# Editing a minibinder against a streptococcal NrdI-like protein

The target was the putative NrdI-like protein of Streptococcus pyogenes: MTDLTLIFISLSGNTLSFVRRLSQYLAEKHHIQTKTINIKELHHETFPVMESFVAILPTYLEGGNGIDSGKVEILTNPLGDFIAAHDNVKHCLGIIGSGNKNFNHQYCLTAKQYAKRFGFPMLGDFELRGTNADIERLAQVIVARLTADQQS

The starting design was a 66-residue minibinder: NKKLKKFKKYFKAVEEFKKTDAYKKYYKDDDDVSDGEVIEAAAWVLLGMASYKMNQEFLKFYKEQQ

Backbone model:
Amino acid sequence: MTDLTLIFISLSGNTLSFVRRLSQYLAEKHHIQTKTINIKELHHETFPVMESFVAILPTYLEGGNGIDSGKVEILTNPLGDFIAAHDNVKHCLGIIGSGNKNFNHQYCLTAKQYAKRFGFPMLGDFELRGTNADIERLAQVIVARLTADQQS
Amino acid sequence: NKKLKKFKKYFKAVEEFKKTDAYKKYYKDDDDVSDGEVIEAAAWVLLGMASYKMNQEFLKFYKEQQ
Repeated sequence: MTDLTLIFISLSGNTLSFVRRLSQYLAEKHHIQTKTINIKELHHETFPVMESFVAILPTYLEGGNGIDSGKVEILTNPLGDFIAAHDNVKHCLGIIGSGNKNFNHQYCLTAKQYAKRFGFPMLGDFELRGTNADIERLAQVIVARLTADQQS
Repeated sequence: NKKLKKFKKYFKAVEEFKKTDAYKKYYKDDDDVSDGEVIEAAAWVLLGMASYKMNQEFLKFYKEQQ
């Protein structure tokens, strides 16, 4: 039985690694069974998601080099398209962003833009593939969010 | 050659990144780590370079050298 879906997009493998370890940690420590969907593997297909989900994405921006003020998402647009399709946004509990803090104001900018665009909260952030501490911390945030959602 | 000169910075960054505390923190002791993960991390952390296209071109070249 799936309690939560983790919907993400991973290009280099860093986000995939985080999601796999997060999924295992949620099952083992919080007894939350998750389904994972890597948007990259859907090849632009969208479908309705009937269970609650958390979105997770890395940050790729046009002109994103820590020097330019680029704000335009690239490469990860299929995740936004998926959330927007089939009224899926209503099942999204929030978003987690990833990146690297060397990029200053661009760090996790796409996740922040999604939160604003779709009206769901930004639940947190991590760098690269994330540490075990990042997984523990963000699992707690997800559990709190899921519990709050079930009581409303 | 032209590709070797183009990617010299990347080779150095990957080798230096593997010696850093960040590599130890995020990547060491995990046998599921791919070259693509490490190359992107090295480019971001040491070079400040976010070009996914350039990172993927280097990944292809890097694998050909193995």

The site consisted mostly of target loops. Binder Tyr26 and Tyr27, on helix 2, lay against the target stretch from Glu127 to Thr131. On binder helix 3, Glu37 met target Ser12 through Asn14, Glu40 hydrogen-bonded to target Ser12 and Tyr60, and Trp44 rested among target Tyr60, Gly99, Asn100, Phe103 and Leu128. Binder Tyr52, on helix 4, touched target Leu11, Tyr60 and Leu75.

All structures and effects on binding here are a model's plausible guesses, not measurements.

## 1. Aspartate 30 to tryptophan

Changing aspartate 30 to tryptophan left predicted affinity about the same. This binder loop residue had formed a salt bridge with target Arg129. Tryptophan gave up the charge pairing but stayed against the arginine and reached target Asn132, perhaps an even trade. The starting design remained the current lead.

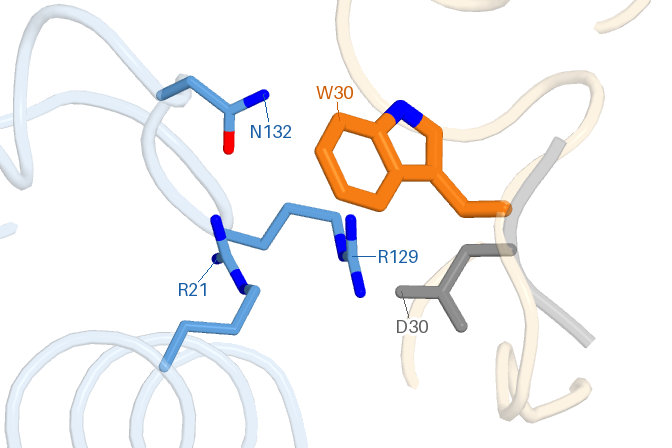
Binder aspartate 30 (gray) to tryptophan (orange), with target Arg21, Arg129 and Asn132 in blue. Only one of the repeated predictions is pictured each time, with dashes for its possible hydrogen bonds; the text goes by what most predictions agree on, which may be fewer bonds.

## 2. Glutamate 37 to threonine

The edit of glutamate 37 to threonine was neutral by the score and was not kept. The shorter, uncharged side chain lost the salt bridge to target Arg129, while contacts with target Ser12, Gly13 and Asn14 survived. That bridge apparently offered little net benefit.

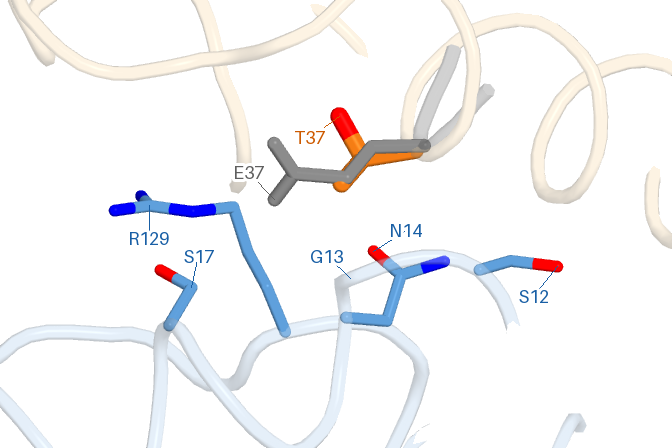
Glutamate 37 to threonine, with target Ser12, Gly13, Asn14 and Arg129.

## 3. Tyrosine 27 to threonine

With tyrosine 27 changed to threonine, the variant was expected to be a far weaker binder and was dropped. The tyrosine had hydrogen-bonded to target Asn14 and lain against Leu128 and Arg129. Threonine is probably too short to do both, but the variant could not be placed reliably on the target, so its contacts were unknown.

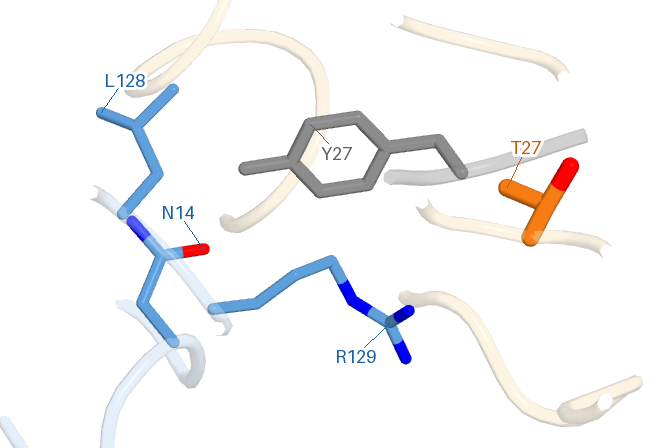
Tyrosine 27 to threonine, with target Asn14, Leu128 and Arg129.

## 4. Glutamate 37 to methionine

Changing glutamate 37 to methionine gave much higher predicted affinity, and this variant became the current lead. Methionine kept the contacts with target Gly13 and Asn14, lost the backbone hydrogen bond to Ser12, and lay against Arg129 instead of pairing with its charge. Binder Val33 also reached that arginine, and binder Tyr52 gained a hydrogen bond to the backbone of target Leu11. A long, neutral side chain may fill this space without the cost of stripping water from a charge; threonine had removed the charge but lacked the reach.

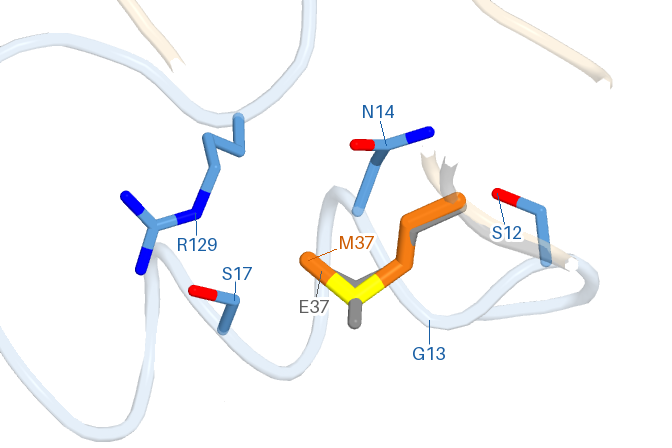
Glutamate 37 to methionine, with target Ser12, Gly13, Asn14 and Arg129.

## 5. Glycine 36 to serine

The edit of glycine 36 to serine was expected to enhance affinity, and it joined Met37 in the current lead. Glycine, on helix 3, had only grazed target Ser12, whereas serine hydrogen-bonded to that residue's backbone. The added bond plausibly explained the gain, though replacing a flexible glycine can also steady a helix.

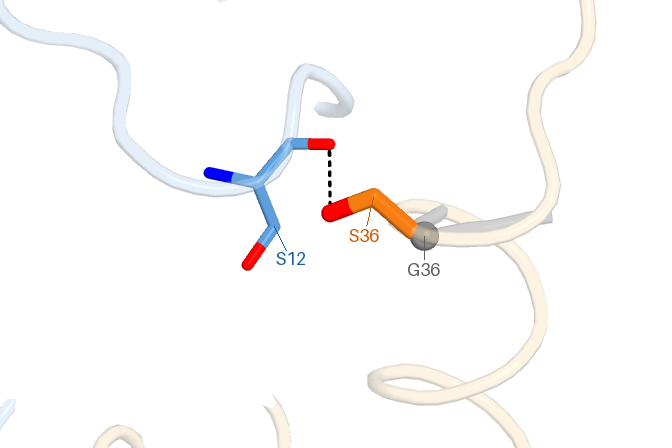
Glycine 36 to serine, with target Ser12.

## 6. Tyrosine 52 to valine

Changing tyrosine 52 to valine made the variant inferior by the score, so tyrosine stayed. Valine still touched target Tyr60 and Leu75 but lost both the packing against Leu11 and the hydrogen bond to its backbone. Reaching that loop seemed to require the long ring and its hydroxyl.

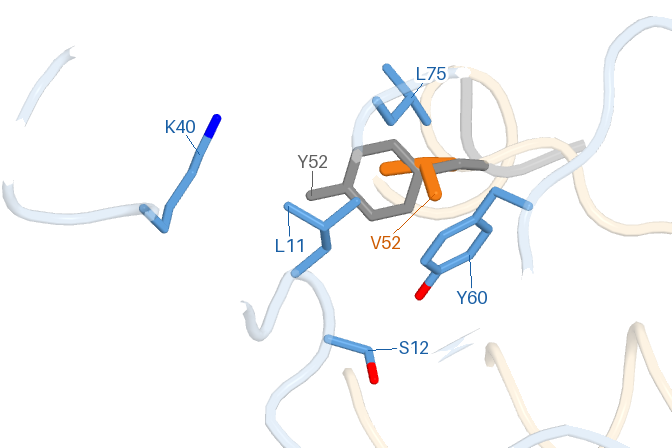
Tyrosine 52 to valine, with target Leu11, Tyr60 and Leu75.

## 7. Lysine 53 to tyrosine

After the edit of lysine 53 to tyrosine, predicted affinity was lower, and the current lead stood. The helix 4 lysine had made no lasting target contact. Tyrosine reached target Leu75, but neighboring binder Tyr52 lost its hydrogen bond to target Leu11. The new ring may have disturbed a more valuable interaction than it supplied.

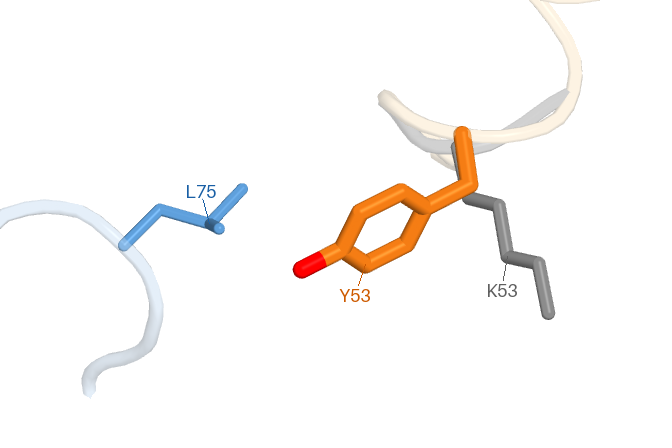
Lysine 53 to tyrosine, with target Leu75.

## 8. Phenylalanine 61 to leucine

Changing phenylalanine 61 to leucine was expected to reduce affinity, and the edit was discarded. Neither residue at this helix 4 position engaged the target steadily, so direct contacts did not explain the result. The smaller side chain may have altered the binder's own packing, since contacts shifted elsewhere, including a lost backbone hydrogen bond between binder Trp44 and target Asn102.

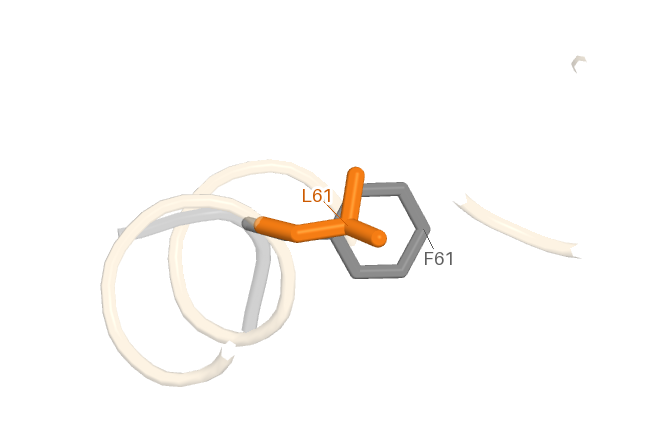
Phenylalanine 61 to leucine, with no target residue near enough to draw.

## 9. Tyrosine 27 to aspartate

The variant with tyrosine 27 changed to aspartate was far inferior by the score and was set aside. Aspartate held none of the tyrosine's contacts with target Asn14, Leu128 and Arg129. The loss spread along helix 2: binder Lys25 left target Thr131, and binder Tyr26 left target Glu127 and Leu128. Together with the threonine result, this suggested that the ring anchored the helix.

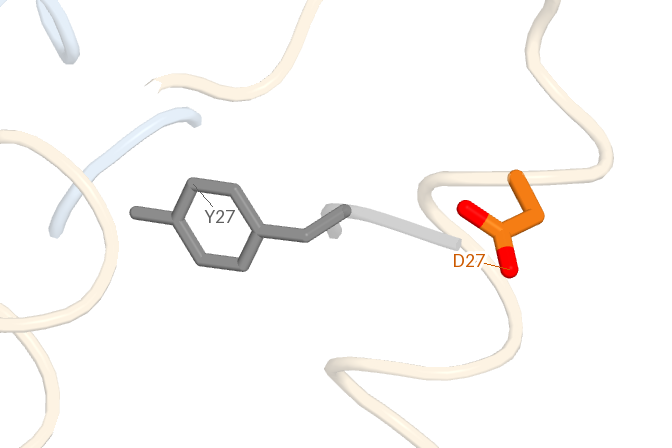
Tyrosine 27 to aspartate, with the old binder laid onto the new pose and no target residue near enough to draw.

## 10. Tryptophan 44 to leucine

Changing tryptophan 44 to leucine made little difference to predicted affinity, and the current lead was unchanged. Leucine kept target Asn100 and Phe103 but lost Gly99, Leu128 and the backbone hydrogen bond to Asn102. A smaller hydrophobic group seemed sufficient, perhaps helped by a new backbone bond between binder Ala50 and target Gly64.

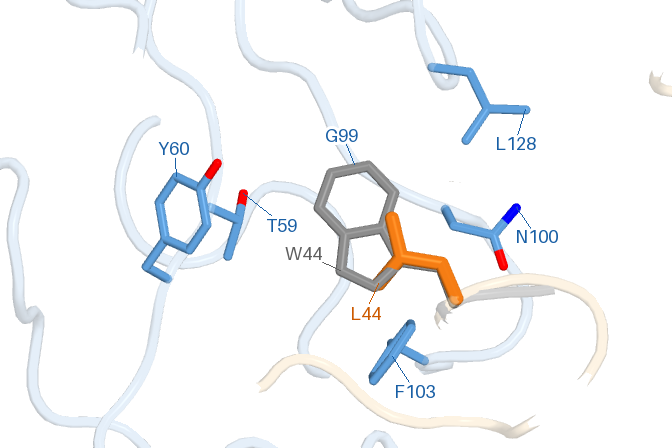
Tryptophan 44 to leucine, with target Gly99, Asn100, Phe103 and Leu128.

## 11. Methionine 37 to glutamine

With methionine 37 changed to glutamine, the variant was expected to bind about as well, and methionine stayed. Glutamine retained the contacts with target Gly13 and Asn14, added a hydrogen bond to the Gly13 backbone, and no longer touched Arg129. Because glutamine resembles glutamate without the charge, length and neutrality probably mattered more here than hydrophobicity.

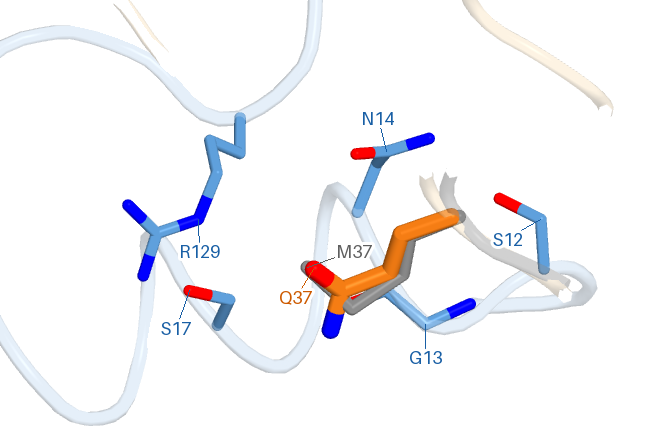
Methionine 37 to glutamine, with target Gly13, Asn14 and Arg129.

## 12. Tryptophan 44 to isoleucine

The edit of tryptophan 44 to isoleucine was about level with the current lead by the score and was not adopted. Isoleucine lost target Gly99 but preserved the contacts with Asn100, Asn102, Phe103 and Leu128. As with leucine, covering part of this patch appeared to serve as well as the full indole ring.

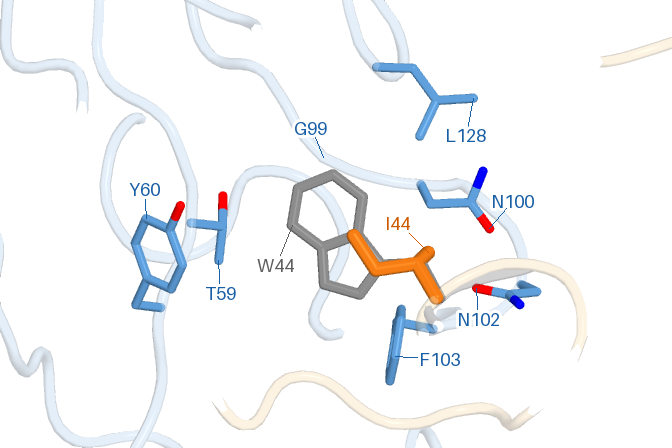
Tryptophan 44 to isoleucine, with target Gly99, Asn100, Asn102, Phe103 and Leu128.

## 13. Aspartate 30 to tyrosine

Changing aspartate 30 to tyrosine produced a variant slightly superior by the score, which became the current lead. Tyrosine stayed against target Arg129 without the salt bridge. Nearby, binder Tyr27 gained packing with target Asn14 and a hydrogen bond to the Arg129 backbone, and binder Asp32 formed a salt bridge with target Arg21. These adjustments may explain the small gain better than the ring alone, since tryptophan had been neutral, albeit in an earlier design.

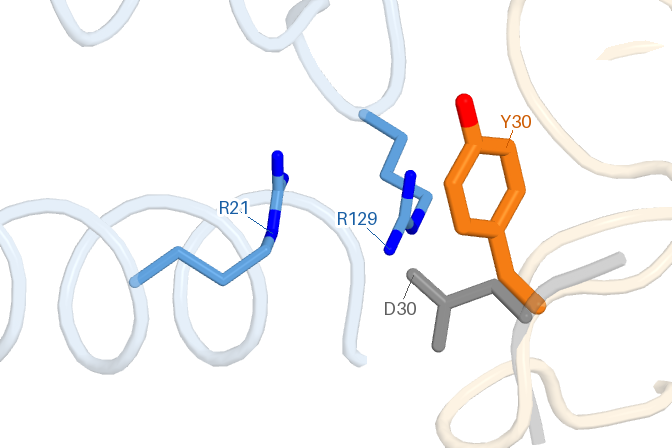
Aspartate 30 to tyrosine, with target Arg21 and Arg129.

## 14. Methionine 54 to lysine

Changing methionine 54 to lysine left predicted affinity essentially unchanged, and the edit was not carried forward. Neither side chain had a stable target contact from this helix 4 position, which probably explained why the added charge was tolerated.

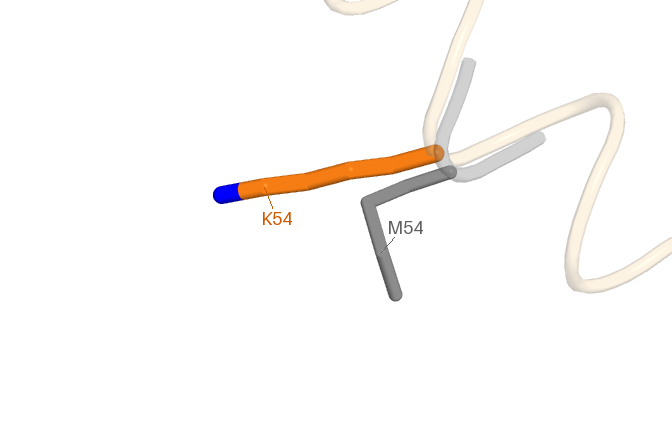
Methionine 54 to lysine, with no target residue near enough to draw.

## The resulting design

The best design came from variant 13 and carried Tyr30, Ser36 and Met37: NKKLKKFKKYFKAVEEFKKTDAYKKYYKDYDDVSDSMVIEAAAWVLLGMASYKMNQEFLKFYKEQQ

It was expected to be a far stronger binder than the start, and its interface was modelled with confidence.

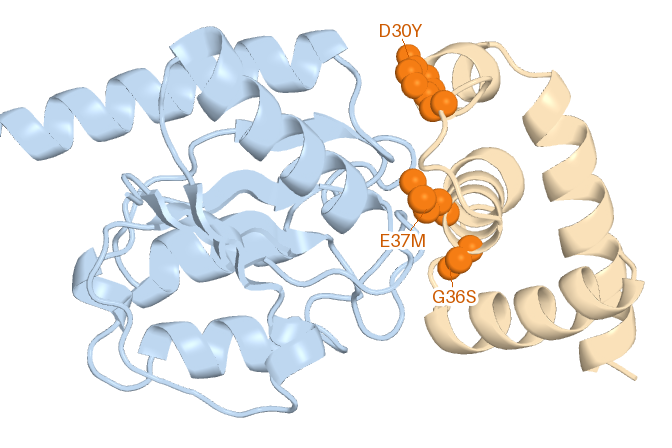
The whole final complex, with the target pale blue, the binder pale orange and the side chains that differ from the start as orange spheres.

## What this target wants from a binder

The predictions favor tyrosines at binder positions 27 and 52, the first spanning target Asn14, Leu128 and Arg129, the second reaching target Leu11, Tyr60 and Leu75. Beside target Ser12 through Asn14, they favor serine at binder position 36 and a long, uncharged methionine or glutamine at 37. Position 44 accepted tryptophan, leucine or isoleucine against target Phe103, and tyrosine at 30 offered a slight advantage. Binder Tyr26 and Glu40 also made extensive contacts but were never varied.

The predictions argue against short side chains at 27 or 52, glutamate or threonine at 37, tyrosine at 53, and leucine in place of Phe61. They give little reason to preserve salt bridges from positions 30 or 37 to target Arg129.